User: What surface does this 66-residue minibinder cover on the phosphohistidine phosphatase SixA from Myxococcota?

Target sequence: MRSVKLYVMRHGPAEDNAPTGRDEDRALTPAGRERTRAVARALLAADEAPLTIIASPLVRALQTAEIVAAVTDLEKRVREAKEPGGASGAVEIRREMAPGGDAVGLIRELVQSGRKRAMIVGHEPDLSMLVARLVNRAPEQGMLKSMVVGVKVEPTPADAANGRSASSVSAALRFILDPKSLHWQRD

Starting binder: MTKEEKIINYAVSLFKEPLFDKELPKLMIERLKNFVSKEKLKEKIASNLKSFPPDAREYLKEYLKK

Predicted starting complex, target first:
Amino acid sequence: MRSVKLYVMRHGPAEDNAPTGRDEDRALTPAGRERTRAVARALLAADEAPLTIIASPLVRALQTAEIVAAVTDLEKRVREAKEPGGASGAVEIRREMAPGGDAVGLIRELVQSGRKRAMIVGHEPDLSMLVARLVNRAPEQGMLKSMVVGVKVEPTPADAANGRSASSVSAALRFILDPKSLHWQRD
Amino acid sequence: MTKEEKIINYAVSLFKEPLFDKELPKLMIERLKNFVSKEKLKEKIASNLKSFPPDAREYLKEYLKK
């Protein structure tokens, strides 16, 4: 199994309400869409654009993921990279990224599938808890809307030597990209 | 404008976003099926069909056939 560059992203700024009255239907604001575009352009310019993008089924997370896919030209880049592990070139929707979902289980699946660069788009507080679990720290003020945290994830040596399915992963923080300033905090 | 019409207009406005593919229309239609008249939603989609981005338009054309 090989390491994966994991991109943990919080959905962009969203409207307070949806006309349906349901939280899951709240859409990004116009400013939230523009912030997400700026973040996606910064990822592309820095050679940090993902080849797999997975979103929570909530509208604001799907919109966030689709903006990143469009700005980074995911379909073309997946086609040209001949991505192993079944990457589709389109945004994938997974319930594991919804509030309370099993994001750790999803990450294990991504590592086992051989995907090289995977973005997951989700929600607070779940994402701060996930990042803290993976790298033993999280952004001090939590994840801002449209923030991206880059993590390198790999199977542990003990799991590989035993030939068993990995029950844990080893991870290292690579960067925090601030969505407002577009400043990169790198390790 | 009725609450139903506001909900339909909202969904159709989301389908017009130029950066989105077919996944958003698919998701919203499933979530709205118990909230709005299918016939009224289809009517509004049909009258706006040329305004949708290509991938969303393709999916919505198939939806209209159902």

Reply: It covers a patch of loops and helices. At one end, the target's A18 to A27 stretch offers a proline, backbone groups and the charged R22, E24 and D25. The target's V59 and L62 form a hydrophobic middle, with R33, R37 and E66 adding charge beyond it. The structures and binding effects described here are computed rather than measured, so experiments could disagree.

User: What does I to Y at binder position 7 do?

Reply: Predicted binding is reduced. I7, in the binder's first helix, rests against the target's P19 and T20, while the tyrosine candidate has no reliable placement. The ring may be too bulky for that spot. The starting design remains the running best.

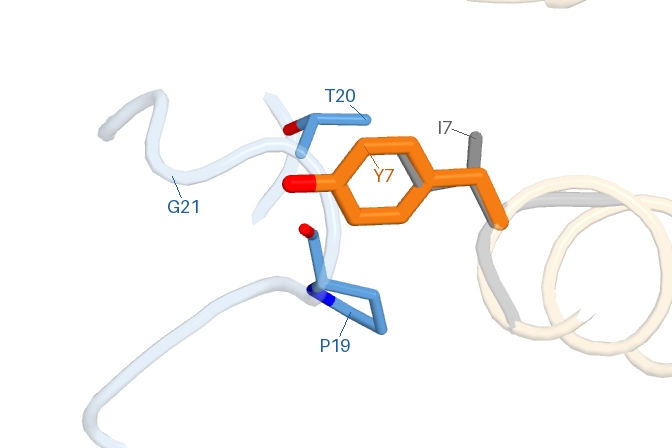
The I to Y swap at position 7 is overlaid on the earlier pose, with the old side chain gray, the new one orange and target P19, T20 and G21 blue. These views use one predicted model apiece and draw its polar contacts as dashes; the text counts only contacts that most of the models share.

User: And D to T at position 21?

Reply: This swap improves predicted binding. The binder's loop aspartate sits near the target's E66, pairing like charges. Threonine is neutral, lies against E66 and hydrogen bonds to it, plausibly turning repulsion into attraction. T21 joins the running best.

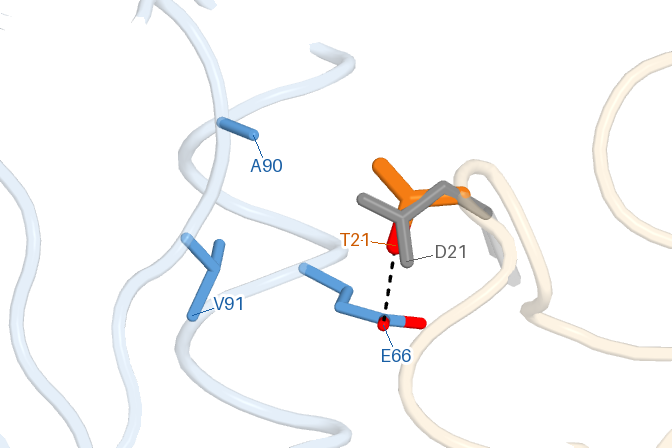
The D to T swap at position 21 appears with target E66, A90 and V91.

User: What about L to R at position 14 with T to I at position 21?

Reply: Predicted binding is greatly reduced, and neither swap is kept. The binder's L14, in the first helix, grazes the target's A27, V59 and Q63, where a long charged chain may fit poorly. Isoleucine also lacks the hydroxyl that T21 offers to target E66. The candidate cannot be placed with confidence, and either swap could be responsible.

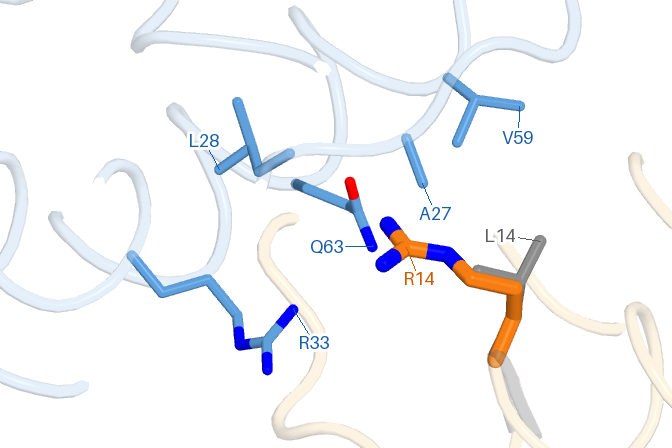
The L to R swap at position 14 is overlaid on the earlier pose near target A27, R33, V59 and Q63.

User: How does L to E at position 19 fare?

Reply: Predicted binding is improved. The loop leucine only brushes the target's E66, whereas glutamate forms a salt bridge with target R37 and lies along I67 and A70. The binder's F20 also settles against target Q63 and E66. The new charge pair is a likely reason for the gain, and E19 is carried forward.

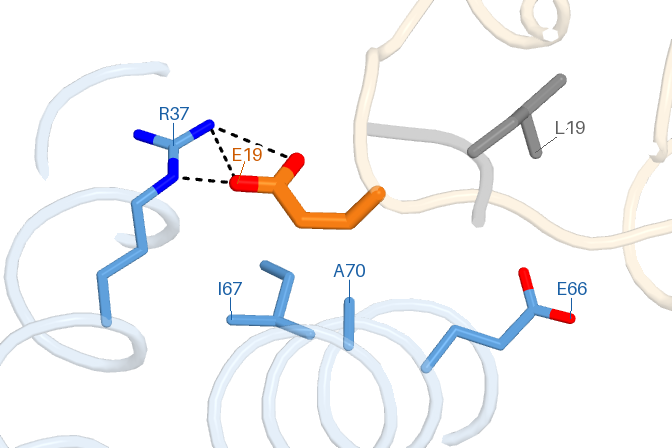
The L to E swap at position 19 is shown with target R37, E66, I67 and A70, the old binder overlaid on the new pose.

User: And E to F at position 19?

Reply: That reduces predicted binding. Phenylalanine gives up the salt bridge to target R37 and moves from I67 and A70 to Q63 and E66, while the binder's F20 leaves those for A70. The aromatic contact apparently cannot replace the charge pair, so E19 stays.

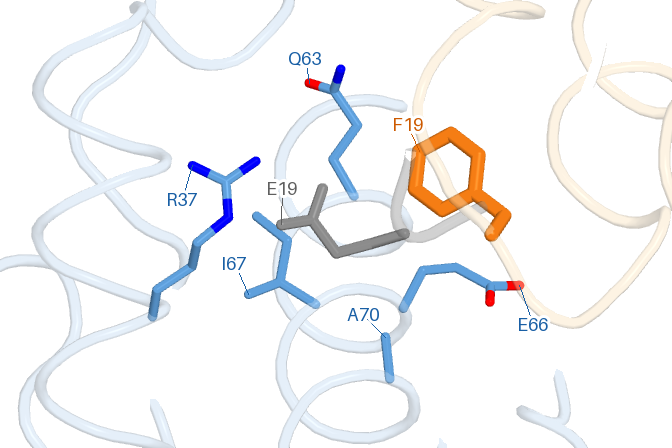
The E to F swap at position 19 appears among target R37, Q63, E66, I67 and A70.

User: What happens with K to H at position 3?

Reply: Predicted binding is sharply reduced. K3, early in the binder's first helix, has only glancing contact with the target's P19 and T20. With histidine, the binder adopts a different pose, in which this residue meets target P99. The faint original contacts do not explain so large an effect. K3 is retained.

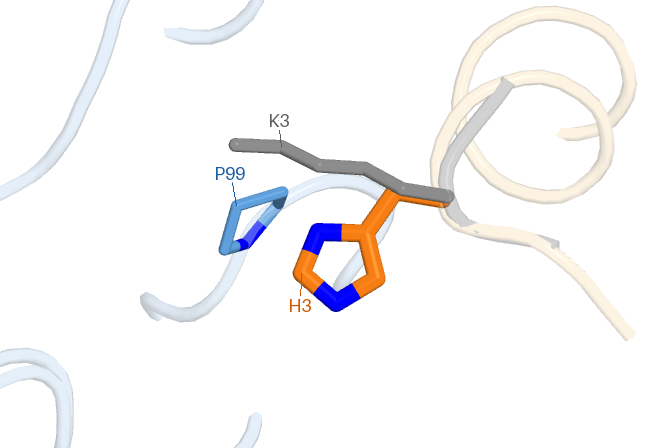
The K to H swap at position 3 is shown with target P99, the old binder overlaid on the new pose.

User: What about F to A at position 20 with F to Y at position 35?

Reply: Together they greatly improve predicted binding. Both sit in binder loops. Alanine gives up the ring's contact with target Q63 and only skims E66. Tyrosine keeps a ring against target R22 and adds a hydrogen bond to it. That bond may help, as may a less crowded loop around position 20, but the effects cannot be separated. Both swaps enter the running best.

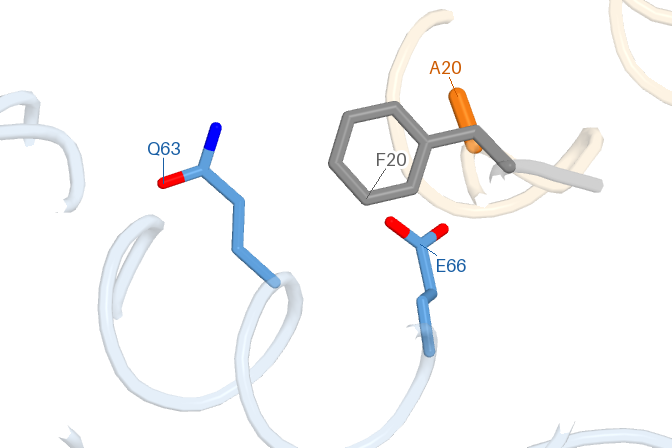
The F to A swap at position 20 appears beside target Q63 and E66.

User: And E to G at position 19 with T to S at position 21?

Reply: Predicted binding is reduced for this candidate. Glycine loses the salt bridge to target R37 and most of the contact along I67 and A70, and may loosen the loop. Serine preserves the hydrogen bonding to target E66, and the binder's L24 gains contact with target V59. This suggests glycine is the costlier swap, though the pair alone cannot establish it. Neither is kept.

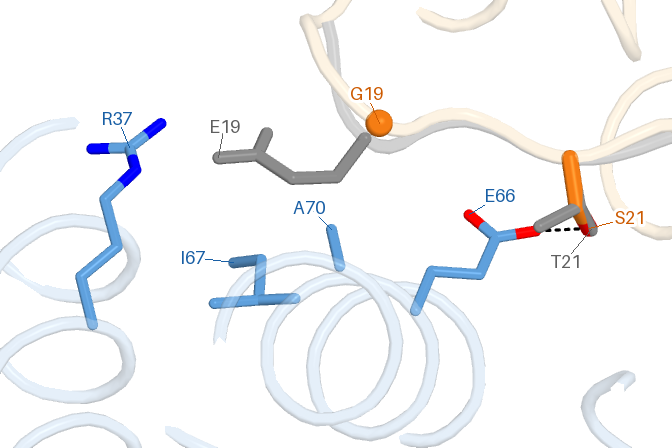
The swaps E to G at position 19 and T to S at position 21 appear with target R37, E66, I67 and A70.

User: What does R to A at position 31 do?

Reply: It reduces predicted binding. From the binder's second helix, R31 lies against the target's E24, forms a salt bridge with D25 and hydrogen bonds to the backbone of P57. Alanine has neither the reach nor the charge, and the binder relocates, leaving it loosely beside target P125, S128 and M129. R31 seems to anchor the pose, and it stays.

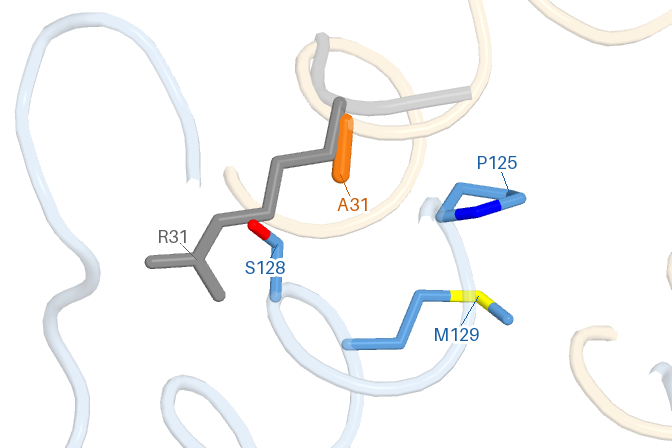
The R to A swap at position 31 is shown with target P125, S128 and M129, the old binder overlaid on the new pose.

User: How about T to S at position 21 alone?

Reply: Predicted binding is essentially unchanged. Serine hydrogen bonds to target E66 just as threonine does, and the binder's M28 gains contact with target D25. Threonine's methyl group thus looks dispensable, which also points to glycine as the problem in the earlier pair. The running best keeps T21.

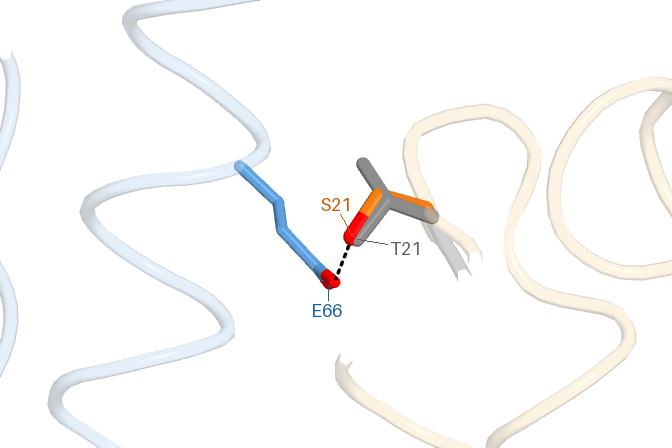
The T to S swap at position 21 appears beside target E66.

User: And M to L at position 28?

Reply: This leaves predicted binding about the same. The methionine, in the second helix, lightly touches the target's D25 and V59. Leucine sits more snugly on V59, but without evident benefit, so M28 remains.

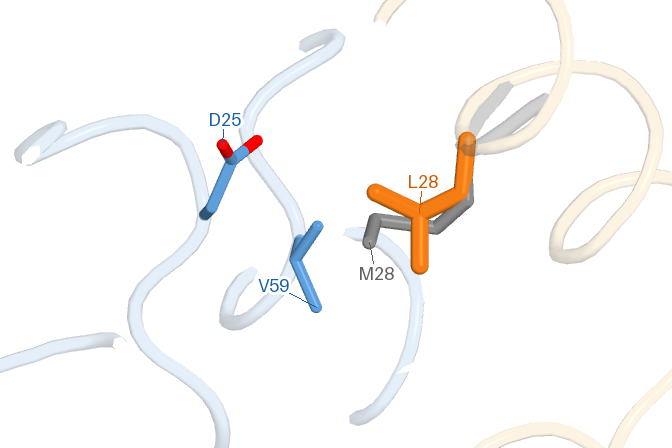
The M to L swap at position 28 appears with target D25 and V59.

User: What about E to M at position 17 with R to I at position 31?

Reply: Predicted binding is strongly reduced. The binder's loop residue E17 pairs with target R33, and its R31 with target D25, and these hydrophobic replacements can form no salt bridges. In a different pose, the methionine meets target R133 and the isoleucine meets S128 and G142. Losing R31 is already unfavorable by itself, so the share due to E17 is unclear. The running best stands.

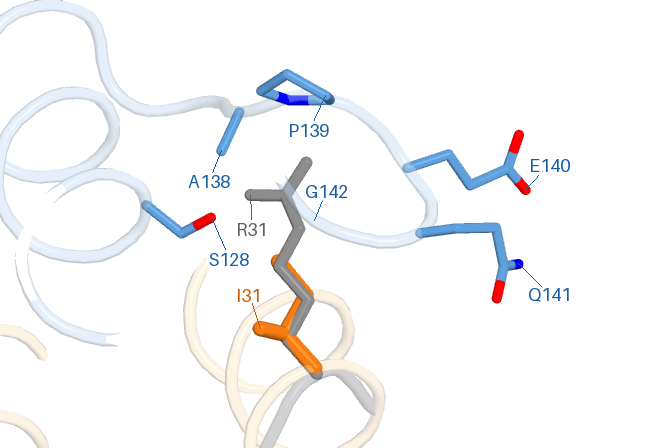
The R to I swap at position 31 is shown with target S128 and A138 through G142, the old binder overlaid on the new pose.

User: How does E to R at position 19 fare?

Reply: The result is reduced predicted binding. Arginine still lies along the target's I67 and A70, but its positive charge cannot pair with R37. New contacts from binder L24, L27 and M28 to target V59, P57 and D25, respectively, do not compensate. Negative charge appears to be what sets E19 apart, and it stays.

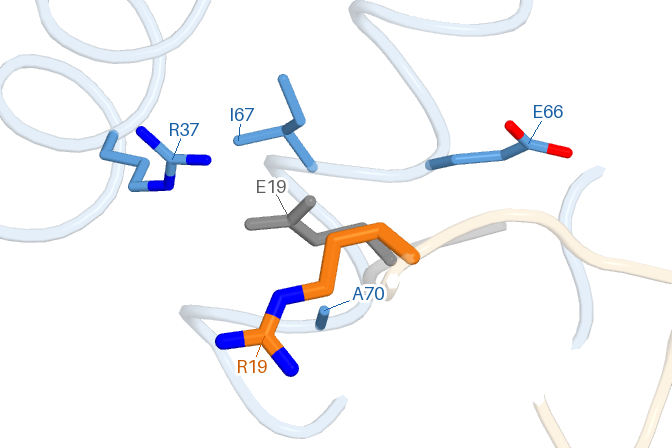
The E to R swap at position 19 appears with target R37, E66, I67 and A70.

User: And Y to H at position 10 with Y to D at position 35?

Reply: Predicted binding is roughly unchanged. Y10, in the binder's first helix, covers the target's A18 and P19 and hydrogen bonds to the backbone of D25 and A27, while histidine keeps only the P19 contact. Aspartate trades tyrosine's ring contact and hydrogen bond with target R22 for a salt bridge. Elsewhere, binder E17 gains a salt bridge to target R37, binder L27 meets target L62, and binder R31 adds a backbone hydrogen bond to target R22. Gains may offset losses, and neither swap is adopted.

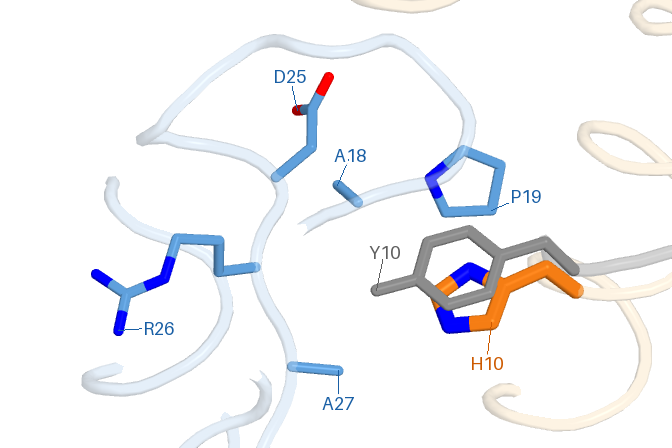
The Y to H swap at position 10 appears with target A18, P19, D25, R26 and A27.

User: What does L to D at position 24 do?

Reply: It greatly reduces predicted binding. L24, in the binder's second helix, rests on the target's L62, and with aspartate no dependable pose emerges. Burying a charge against this hydrophobic surface is probably costly. L24 is kept.

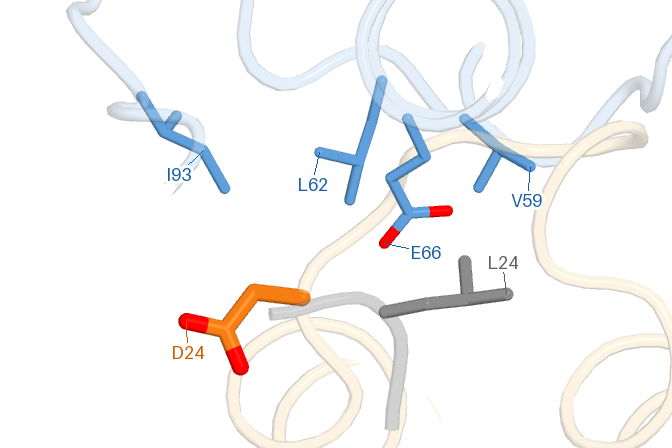
The L to D swap at position 24 is overlaid on the earlier pose near target V59, L62, E66 and I93.

User: And L to P at position 27?

Reply: Predicted binding is much reduced. The leucine only grazes the target's P57, V59 and L62, and proline makes no lasting contact. The pose shifts, separating binder E23 from target L62 and breaking the hydrogen bond from binder R31 to target P57. Proline lacks a backbone amide hydrogen and probably distorts the second helix, so L27 stays.

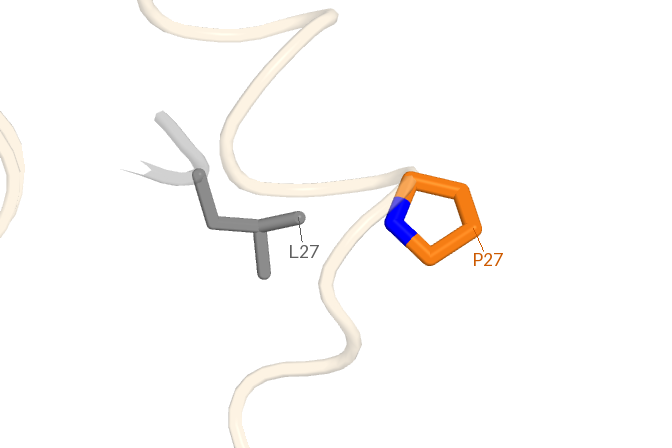
The L to P swap at position 27 is shown with the old binder overlaid on the new pose.

User: What about R to Y at position 31 with L to E at position 32?

Reply: Predicted binding is severely reduced, and the candidate has no trustworthy placement. Tyrosine cannot reproduce arginine's salt bridge to target D25. The neighboring leucine only skims target T20, but glutamate there may bring negative charge toward an already acidic stretch. Either swap could contribute, and neither is kept.

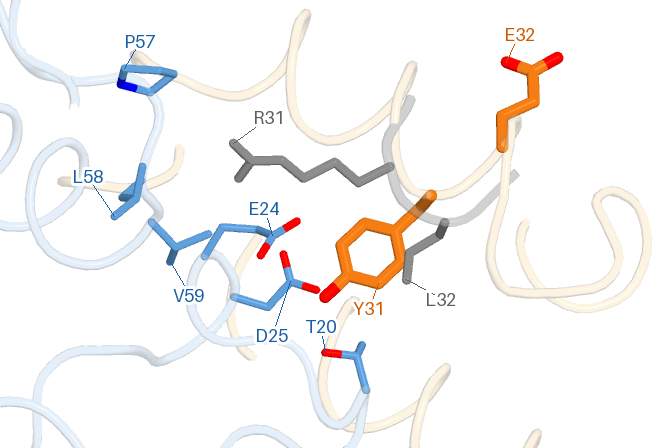
The swaps R to Y at position 31 and L to E at position 32 are overlaid on the earlier pose near target T20, E24, D25 and P57.

User: How does P to Q at position 18 fare?

Reply: Predicted binding stays about level. Both side chains make only slight contact with target R37 from the binder's loop, so this position seems to contribute little directly. The running best keeps P18.

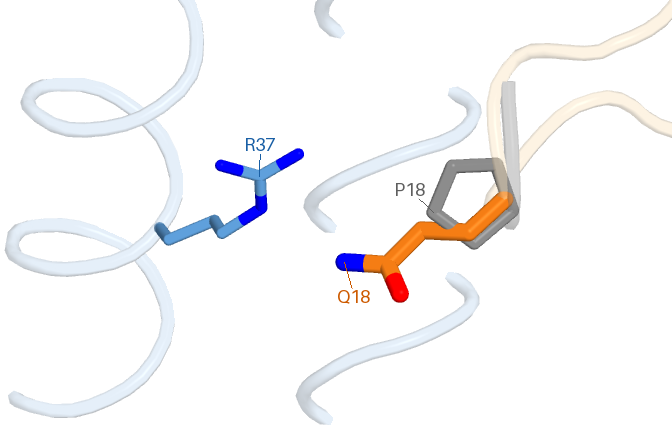
The P to Q swap at position 18 appears beside target R37.

User: Which design is best overall, and what does this target want from a binder?

Reply: The best carries L to E at position 19, F to A at position 20, D to T at position 21 and F to Y at position 35. Its predicted binding is greatly improved over the start, and its interface is modelled with confidence.

Final binder: MTKEEKIINYAVSLFKEPEATKELPKLMIERLKNYVSKEKLKEKIASNLKSFPPDAREYLKEYLKK

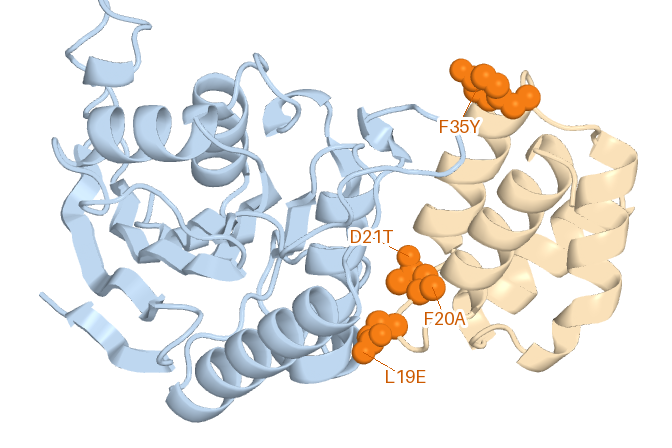
The whole final complex shows the target in pale blue and the binder in pale orange, with side chains that differ from the start as orange spheres.

The predictions favor matched charges around a hydrophobic center: glutamate at binder position 19 for target R37, arginine at 31 for target D25 and the P57 backbone, and leucine at 24 against target L62. Position 21 suits a small hydroxyl side chain, threonine or serine, facing target E66. Alanine at 20 and tyrosine at 35 are favored as a pair, with the tyrosine bonding to target R22. The binder's I7, Y10, L14, E17 and E23 complete the interface, while the swaps at 18 and 28, and the paired ones at 10 and 35, are tolerated.

The predictions disfavor aspartate at binder position 21 or 24, losing the negative charge at 19 or the arginine at 31, and proline at 27 within the second helix. Tyrosine at 7 and histidine at 3 are also best avoided, the latter showing that a position with little contact is not necessarily free to change.